User: The target is a DUF7344 domain-containing protein from Haladaptatus: MSHCEWHDKSAQLDAVFHVLSSAYRRRILFELKAGRLRVSEASRRLAAEYGDDRDRIELALYTIHLPKLDDLEFIEWHSDSDEIRRGAQFEEVRLVLDGLN
The starting nanobody, numbered sequentially like the target, is: QVQLQESGGGLVQAGGSLRLSCAASGSSISDYPLGWYRQAPGKQRELVAAITDKGIGTYANSVKGRFTISRDNAANTVYLQMNSLKPEDTAVYYCNVLTEETIHDEPLYWGQGTQVTVSS

Modelled complex:
């Protein structure tokens, strides 16, 4: 592996592990294994699971978690329709996610 | 390191409006999401509005339709336009950079904030 390829793969792995460091992002990615997901449903499920305020969860999803996942193409976030779908790079993060279980 | 200064608070009658400013210095805010928090007496500090680095705003349900967050990257400033103010909006308002740590847990460092008092 060339020096440039090693740095590129290391940076890509860092991004995957950073994304997977959040329970919220892991739960969203897990749910997407079954298909598309509405943000309102994701926030409801996260609120029920973690006992946190739904408004606070939605703010965190819209400002931090969904933009991170979307920028890395692990999801496609359709903010005008309130929908989350698998992104072009979903399989890359799914393989690592499945290994954590 | 970004340093943030809140201003624009004051006393206003219910139904009135105020515009808060969050002026940044030290470095550009253009790459960071930012948020407005508020803390009423005896309550926990809460995030009420946030804006992404791309200018997309989102809001807590208690302020939706009444508050608008915006940014002016050329002025290195974030704003909170507060309309149709209610007595329950009375609080000290703070801005901060949003990170994974600050969106889930409270930020470690806060400015003095700006007081908003809404009289009935």
């Amino acid at each position: 592996m060339s020096h440039c390829e090693w740095h590129d793969k290391s940076a890509q792995l860092d991004a995957v592990f950073h994304v997977l460091s959040s329970a919220y992002r892991r739960r969203i990615l897990f749910e997407l294994k079954a298909g598309r997901l509405r943000v309102s449903e994701a926030s409801r499920r996260l609120a029920a699971e973690y006992g946190d305020d739904r408004d606070r969860i939605e703010l965190a999803l819209y400002t931090i978690h969904l933009p991170k996942l979307d920028d890395l193409e692990f999801i496609e976030w359709h903010s005008d329709s309130d929908e989350i779908r698998r992104g072009a790079q979903f399989e890359e993060v799914r393989l690592v996610l499945d290994g954590l279980n | 390191q970004v340093q943030l200064q809140e201003s624009g608070g004051g006393l206003v009658q219910a139904g009135g409006s105020l515009r808060l400013s969050c002026a940044a210095s030290g470095s550009s805010i253009s790459d960071y999401p930012l948020g407005w928090y508020r803390q009423a007496p005896g309550k926990q500090r809460e995030l009420v509005a946030a804006i992404t680095d791309k200018g997309i705003g989102t809001y807590a349900n208690s302020v939706k339709g009444r508050f608008t967050i915006s940014r002016d990257n050329a002025a290195n400033t974030v704003y909170l336009q507060m309309n149709s103010l209610k007595p329950e909006d009375t609080a000290v308002y703070y801005c901060n950079v949003l990170t994974e740590e600050t969106i889930h847990d409270e930020p470690l460092y806060w400015g003095q904030g700006t007081q908003v008092t809404v009289s009935s």

Expert: All structures here, and all verdicts on whether binding rises, falls or holds, are computed rather than measured.

User: What happens with A to D at position 50 and E to K at position 100?

Expert: The predicted effect is strongly negative, and no reliable pose emerges. Binder A50, in CDR2, rests against target T63, while binder E100, in CDR3, forms a salt bridge with target R25. Burying a charge or facing arginine with lysine could each be responsible.

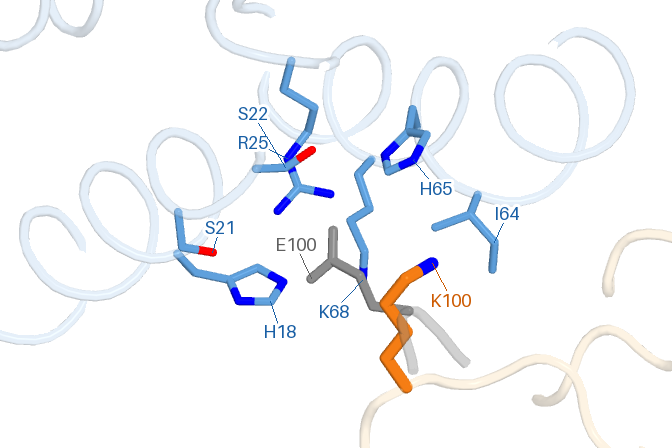
E to K at position 100 near target R25, overlaid on the earlier pose, with the old side chain gray, the new orange and target residues blue. These views use one predicted model apiece and draw its polar contacts as dashes; some don't hold up in repeat predictions, and the text doesn't count them.

User: And E to W at position 100 with H to E at position 104?

Expert: This is expected to hurt, and the pose becomes uncertain. Tryptophan cannot keep the salt bridge to target R25. The other substitution removes a histidine that touches target Y24 and hydrogen-bonds to H65, so the blame may be shared.

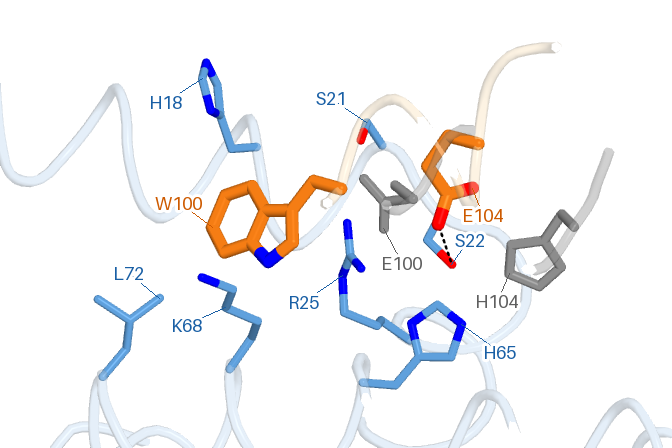
E to W at position 100 and H to E at position 104, near target R25 and H65.

User: Next is A to S at position 50 with I to F at position 56.

Expert: The predicted effect is positive, making this the baseline. Binder S50 adds a hydrogen bond to target T63, which binder P33 now touches too. Where binder I56 had no lasting contact, F56 lies against target Y62 and W77. A ring plausibly suits those aromatics, though this step isolates neither substitution.

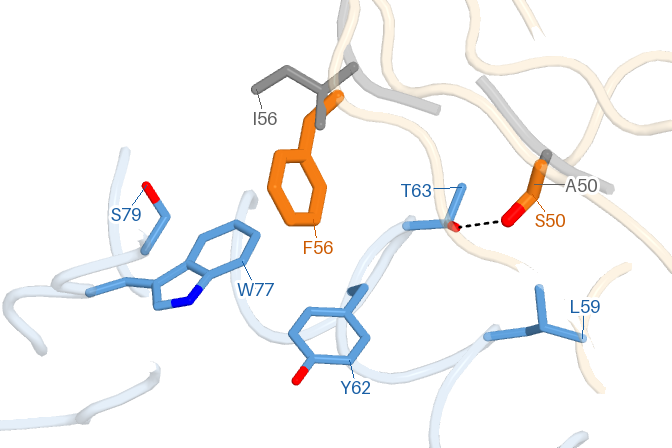
A to S at position 50 and I to F at position 56, with target Y62, T63 and W77.

User: What about S to G at position 50 and H to G at position 104?

Expert: Together they are expected to hurt. Binder G50 only grazes target T63, without the hydrogen bond. Binder G104 gives up contacts with target Y24 and H65 for a backbone hydrogen bond to R56. The salt bridge from binder K64 to target E58 also goes. Glycine probably leaves too little to fill the interface.

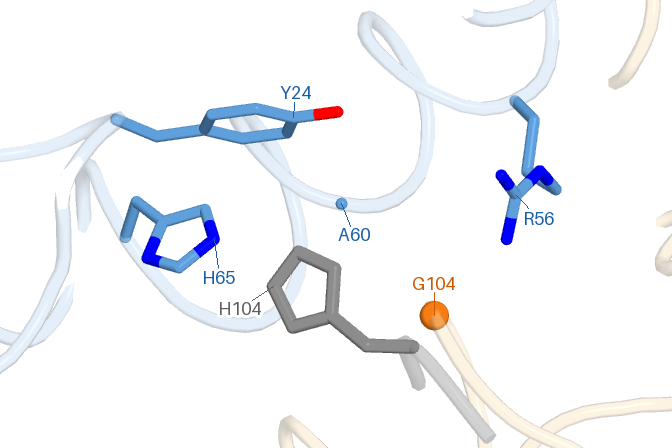
H to G at position 104, with target Y24, R56 and H65.

User: And F to M at position 56?

Expert: The predicted effect is neutral, so F56 stays. Methionine reaches the same target residues, Y62 and W77, suggesting that a sizeable hydrophobic side chain suffices without a ring.

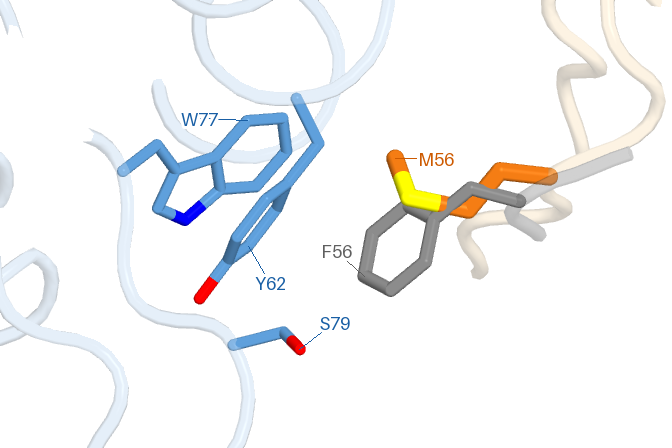
F to M at position 56, beside target Y62 and W77.

User: How about S to L at position 50 with Y to D at position 59?

Expert: They are expected to hurt badly, leaving no dependable pose. Leucine may be too large for the spot where binder S50 hydrogen-bonds to target T63. Binder Y59 only brushes target L59, but replacing it with a charge could also contribute.

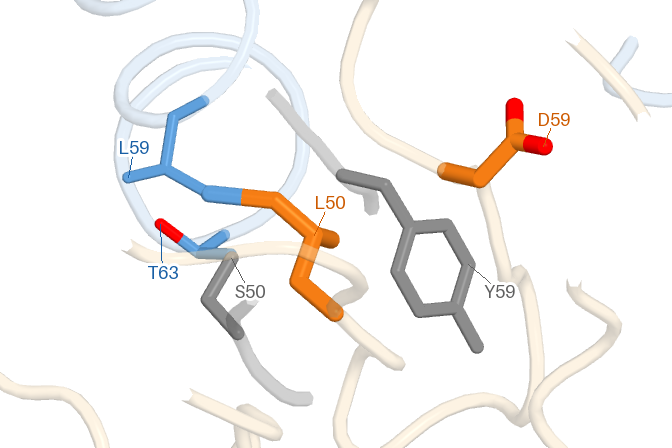
S to L at position 50 and Y to D at position 59, near target L59 and T63.

User: What does T to S at position 58 do?

Expert: It is expected to help, and joins the baseline. Binder T58 touches target L59 and Y62, while serine keeps only Y62. Losing a contact does not explain the gain, though dropping a methyl group may ease crowding against the helix.

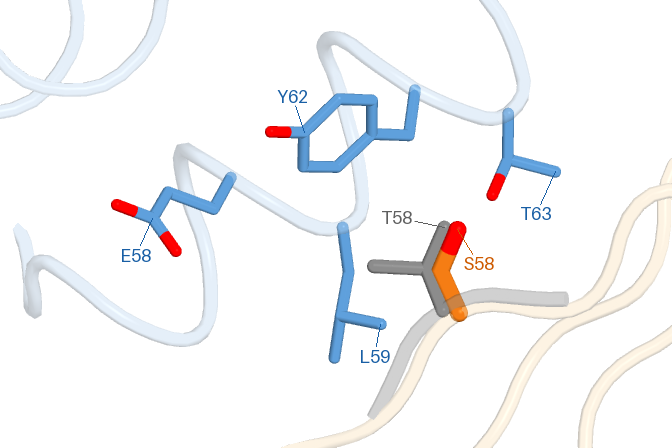
T to S at position 58, beside target L59 and Y62.

User: Now L to K at position 98 and I to Y at position 103?

Expert: The predicted effect is sharply negative, with no trustworthy pose. Binder L98 skims target T63 and I64, and binder I103 sits against A60 and I64. This largely nonpolar patch may tolerate neither a charge nor a bulky ring.

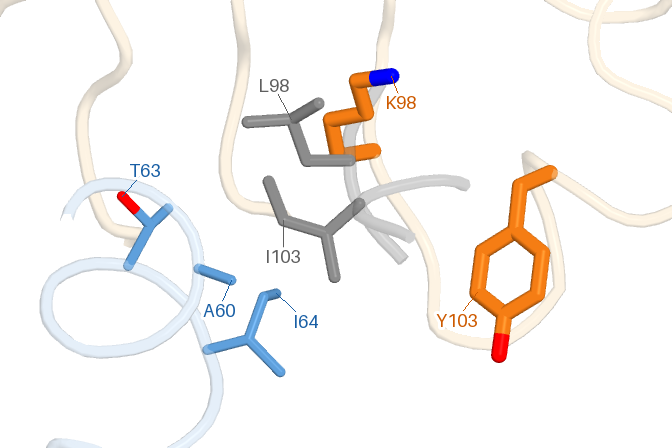
L to K at position 98 and I to Y at position 103, overlaid on the earlier pose near target A60, T63 and I64.

User: And S to A at position 50 with D to F at position 105?

Expert: Predicted binding holds steady, as does the baseline. Binder A50 loses the hydrogen bond to target T63 but stays against it, so that bond looks dispensable. Binder F105, like the aspartate, hardly meets target R56.

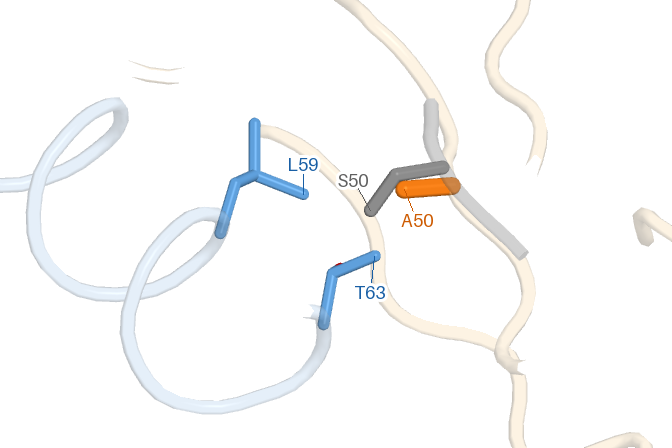
S to A at position 50, near target L59 and T63.

User: What about D to F at position 105 alone?

Expert: It is expected neither to help nor to hurt, and is not kept. Either side chain only brushes target R56, which probably explains the tolerance. A new contact between binder L47 and target R56 brings no evident benefit.

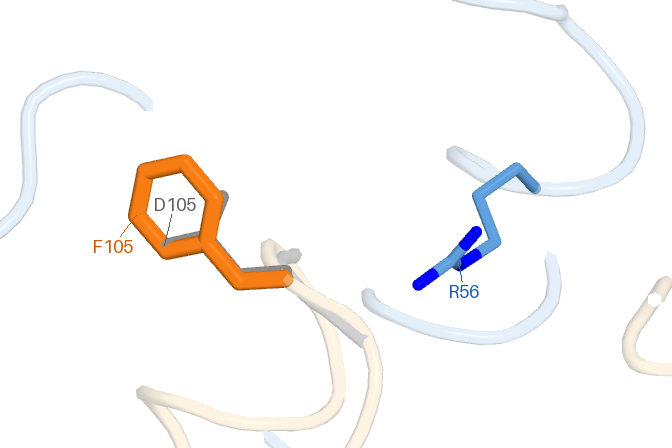
D to F at position 105, near target R56.

User: And S to V at position 58?

Expert: The predicted effect is negative. Valine touches target L59 as well as Y62, as threonine does, while binder A60 and the backbone of binder N61 lose contacts with target D55. A branched side chain seems to fit less comfortably than serine.

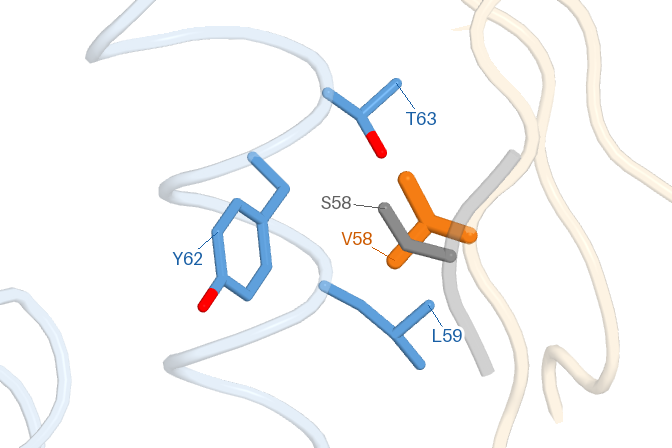
S to V at position 58, with target L59 and Y62.

User: Next is D to F at position 105 with L to P at position 108.

Expert: No real change is predicted, so the baseline stands. Binder F105 again skims target R56, and position 108 has no lasting target contact as leucine or proline.

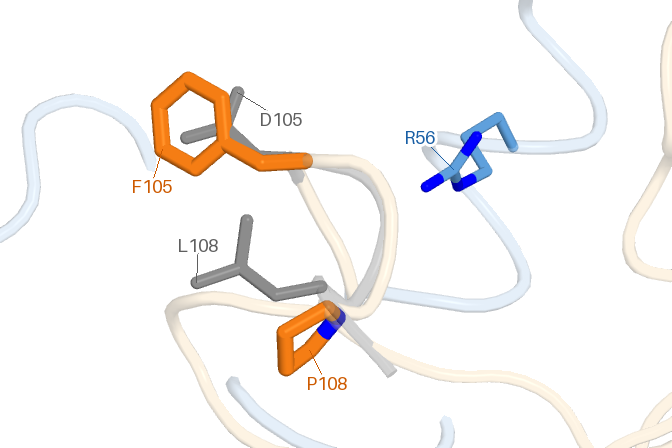
D to F at position 105 and L to P at position 108, with target R56.

User: How about S to E at position 50 and K to Y at position 54?

Expert: Expect this to hurt considerably, with the pose left unresolved. Glutamate brings length and charge to the close contact with target T63, and tyrosine forfeits binder K54's salt bridge to target D71. Either might be enough.

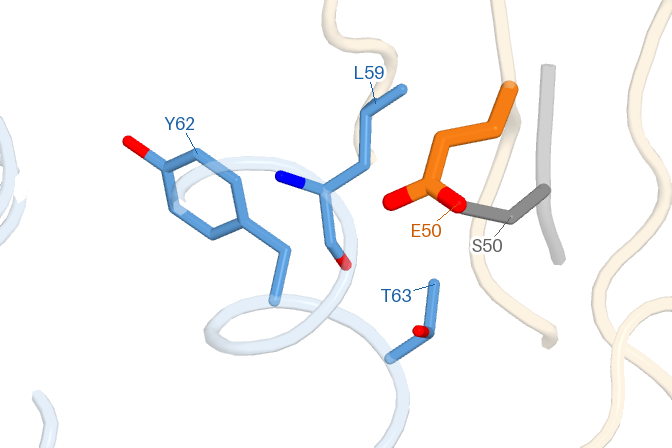
S to E at position 50, near target Y62 and T63.

User: And I to D at position 51 with S to D at position 58?

Expert: The predicted effect is heavily negative, and no convincing pose remains. Binder I51 scarcely touches target T63, but usually supports the nanobody's core. Binder D58 would put a charge against target Y62, near the acidic E58. Both are plausible causes.

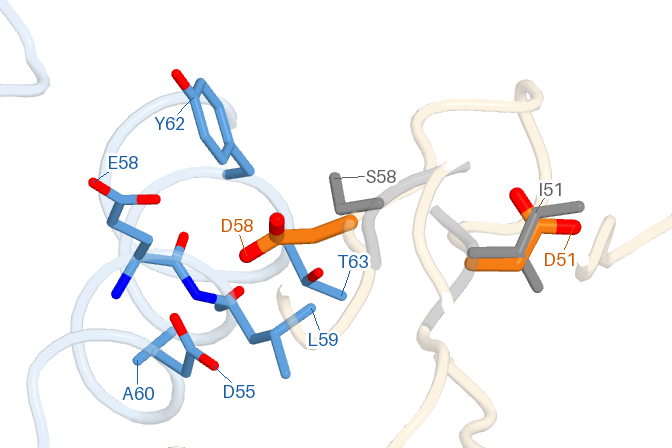
I to D at position 51 and S to D at position 58, overlaid on the earlier pose near target E58, Y62 and T63.

User: What about T to G at position 52 and S to T at position 58?

Expert: These are expected to hurt greatly, again without a reliable pose. Glycine removes the binder side chain resting on target T63. Earlier designs hold a pose with binder T58 against target Y62, so the glycine is the likelier culprit, though it is not tested alone.

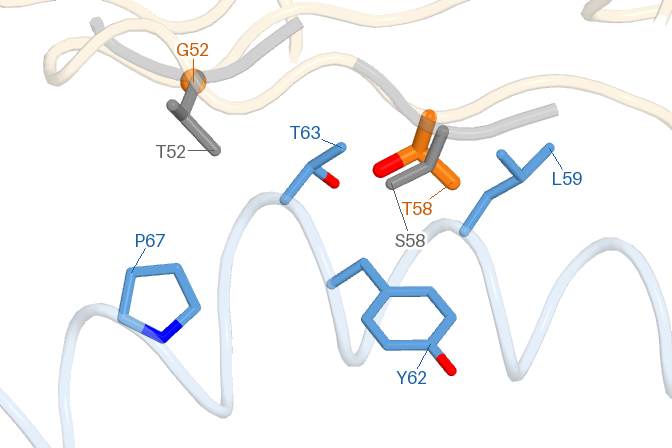
T to G at position 52 and S to T at position 58, with target Y62 and T63.

User: Now S to A at position 50 with E to G at position 106?

Expert: The predicted effect is positive, and both enter the baseline. Binder A50 stays against target T63, and position 106 has no steady contact before or after. Yet CDR3's contacts shift: I103 reaches target T63, H104 trades target Y24 and its hydrogen bond to H65 for R56, and D105 forms a salt bridge with target R56. Alanine brings no gain in its earlier pairing, so glycine may be letting the loop resettle, although it is not isolated.

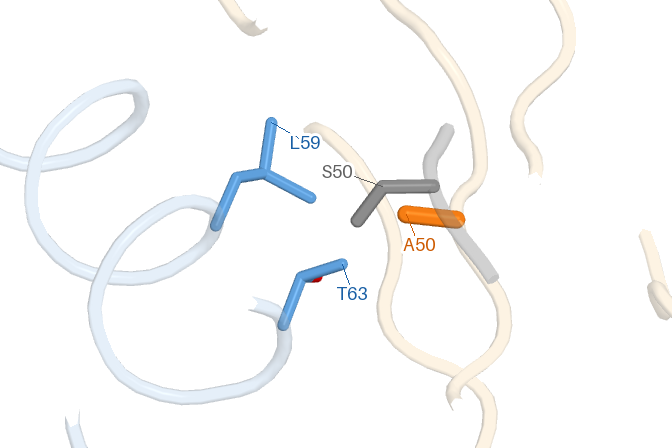
S to A at position 50, beside target L59 and T63.

User: And P to I at position 33 with F to N at position 56?

Expert: The pair is expected to hurt. Binder I33, in CDR1, keeps proline's contact with target T63, but N56 loses phenylalanine's hold on target Y62, W77 and S79. CDR3's new contacts also disappear. The lost hydrophobic packing is a likely, though unproven, cause.

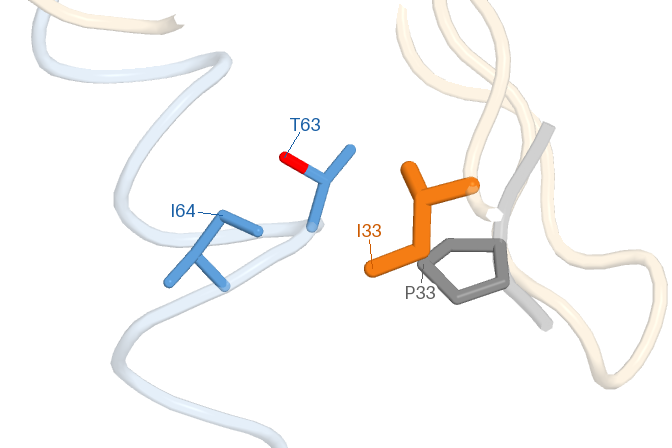
P to I at position 33, near target T63 and I64.

User: What happens with S to K at position 58 and L to H at position 98?

Expert: The predicted effect is very negative, and the pose moves. Binder K58 leaves target Y62 for W77, which binder F56 loses. Binder H98 presses on target L59 and I64, where leucine only skims T63 and I64, and binder L47 loses target L59. The new polar side chains may not fit the earlier arrangement.

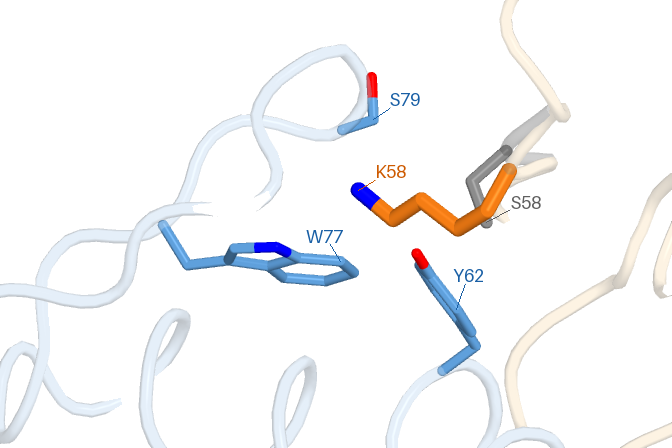
S to K at position 58, with the old binder overlaid on the new pose near target Y62 and W77.

User: Which design comes out best, and what does this target want?

Expert: The best carries I to F at position 56, T to S at position 58 and E to G at position 106, with position 50 back to alanine. Its predicted binding is far better than the start's, with a moderately confident interface: QVQLQESGGGLVQAGGSLRLSCAASGSSISDYPLGWYRQAPGKQRELVAAITDKGFGSYANSVKGRFTISRDNAANTVYLQMNSLKPEDTAVYYCNVLTEETIHDGPLYWGQGTQVTVSS

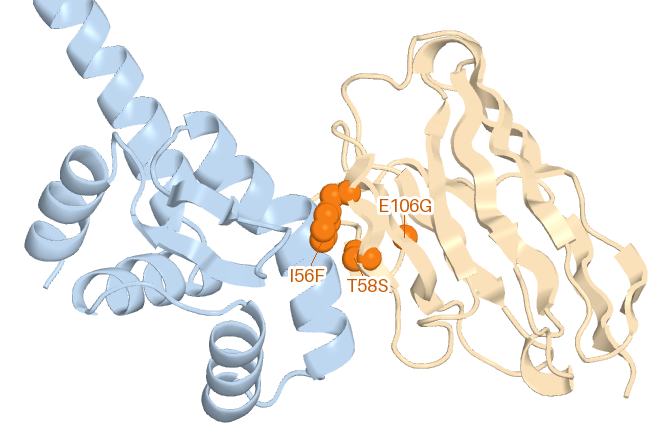
The final complex, target pale blue and binder pale orange, with side chains that differ from the start as orange spheres.

The predictions favor a close fit against the target helix bearing L59, Y62 and T63. In the binder, that means alanine or serine at 50, serine at 58, and a sizeable hydrophobic residue, phenylalanine or methionine, at 56 against target Y62 and W77. Binder P33, L47 and I103 complete the packing, and N61 hydrogen-bonds to target D55.

Around this core, the favored design pairs binder K54 with target D71, K64 with target E58, E100 with target R25, and D105 with target R56, though their individual worth is unknown. Glycine at binder position 106 may help CDR3 settle.

The predictions disfavor branching at binder position 58. On evidence from paired substitutions only, they also argue against bulk or charge at 50, charge at 58, polar residues at 56 or 98, and giving up T52, E100 or H104.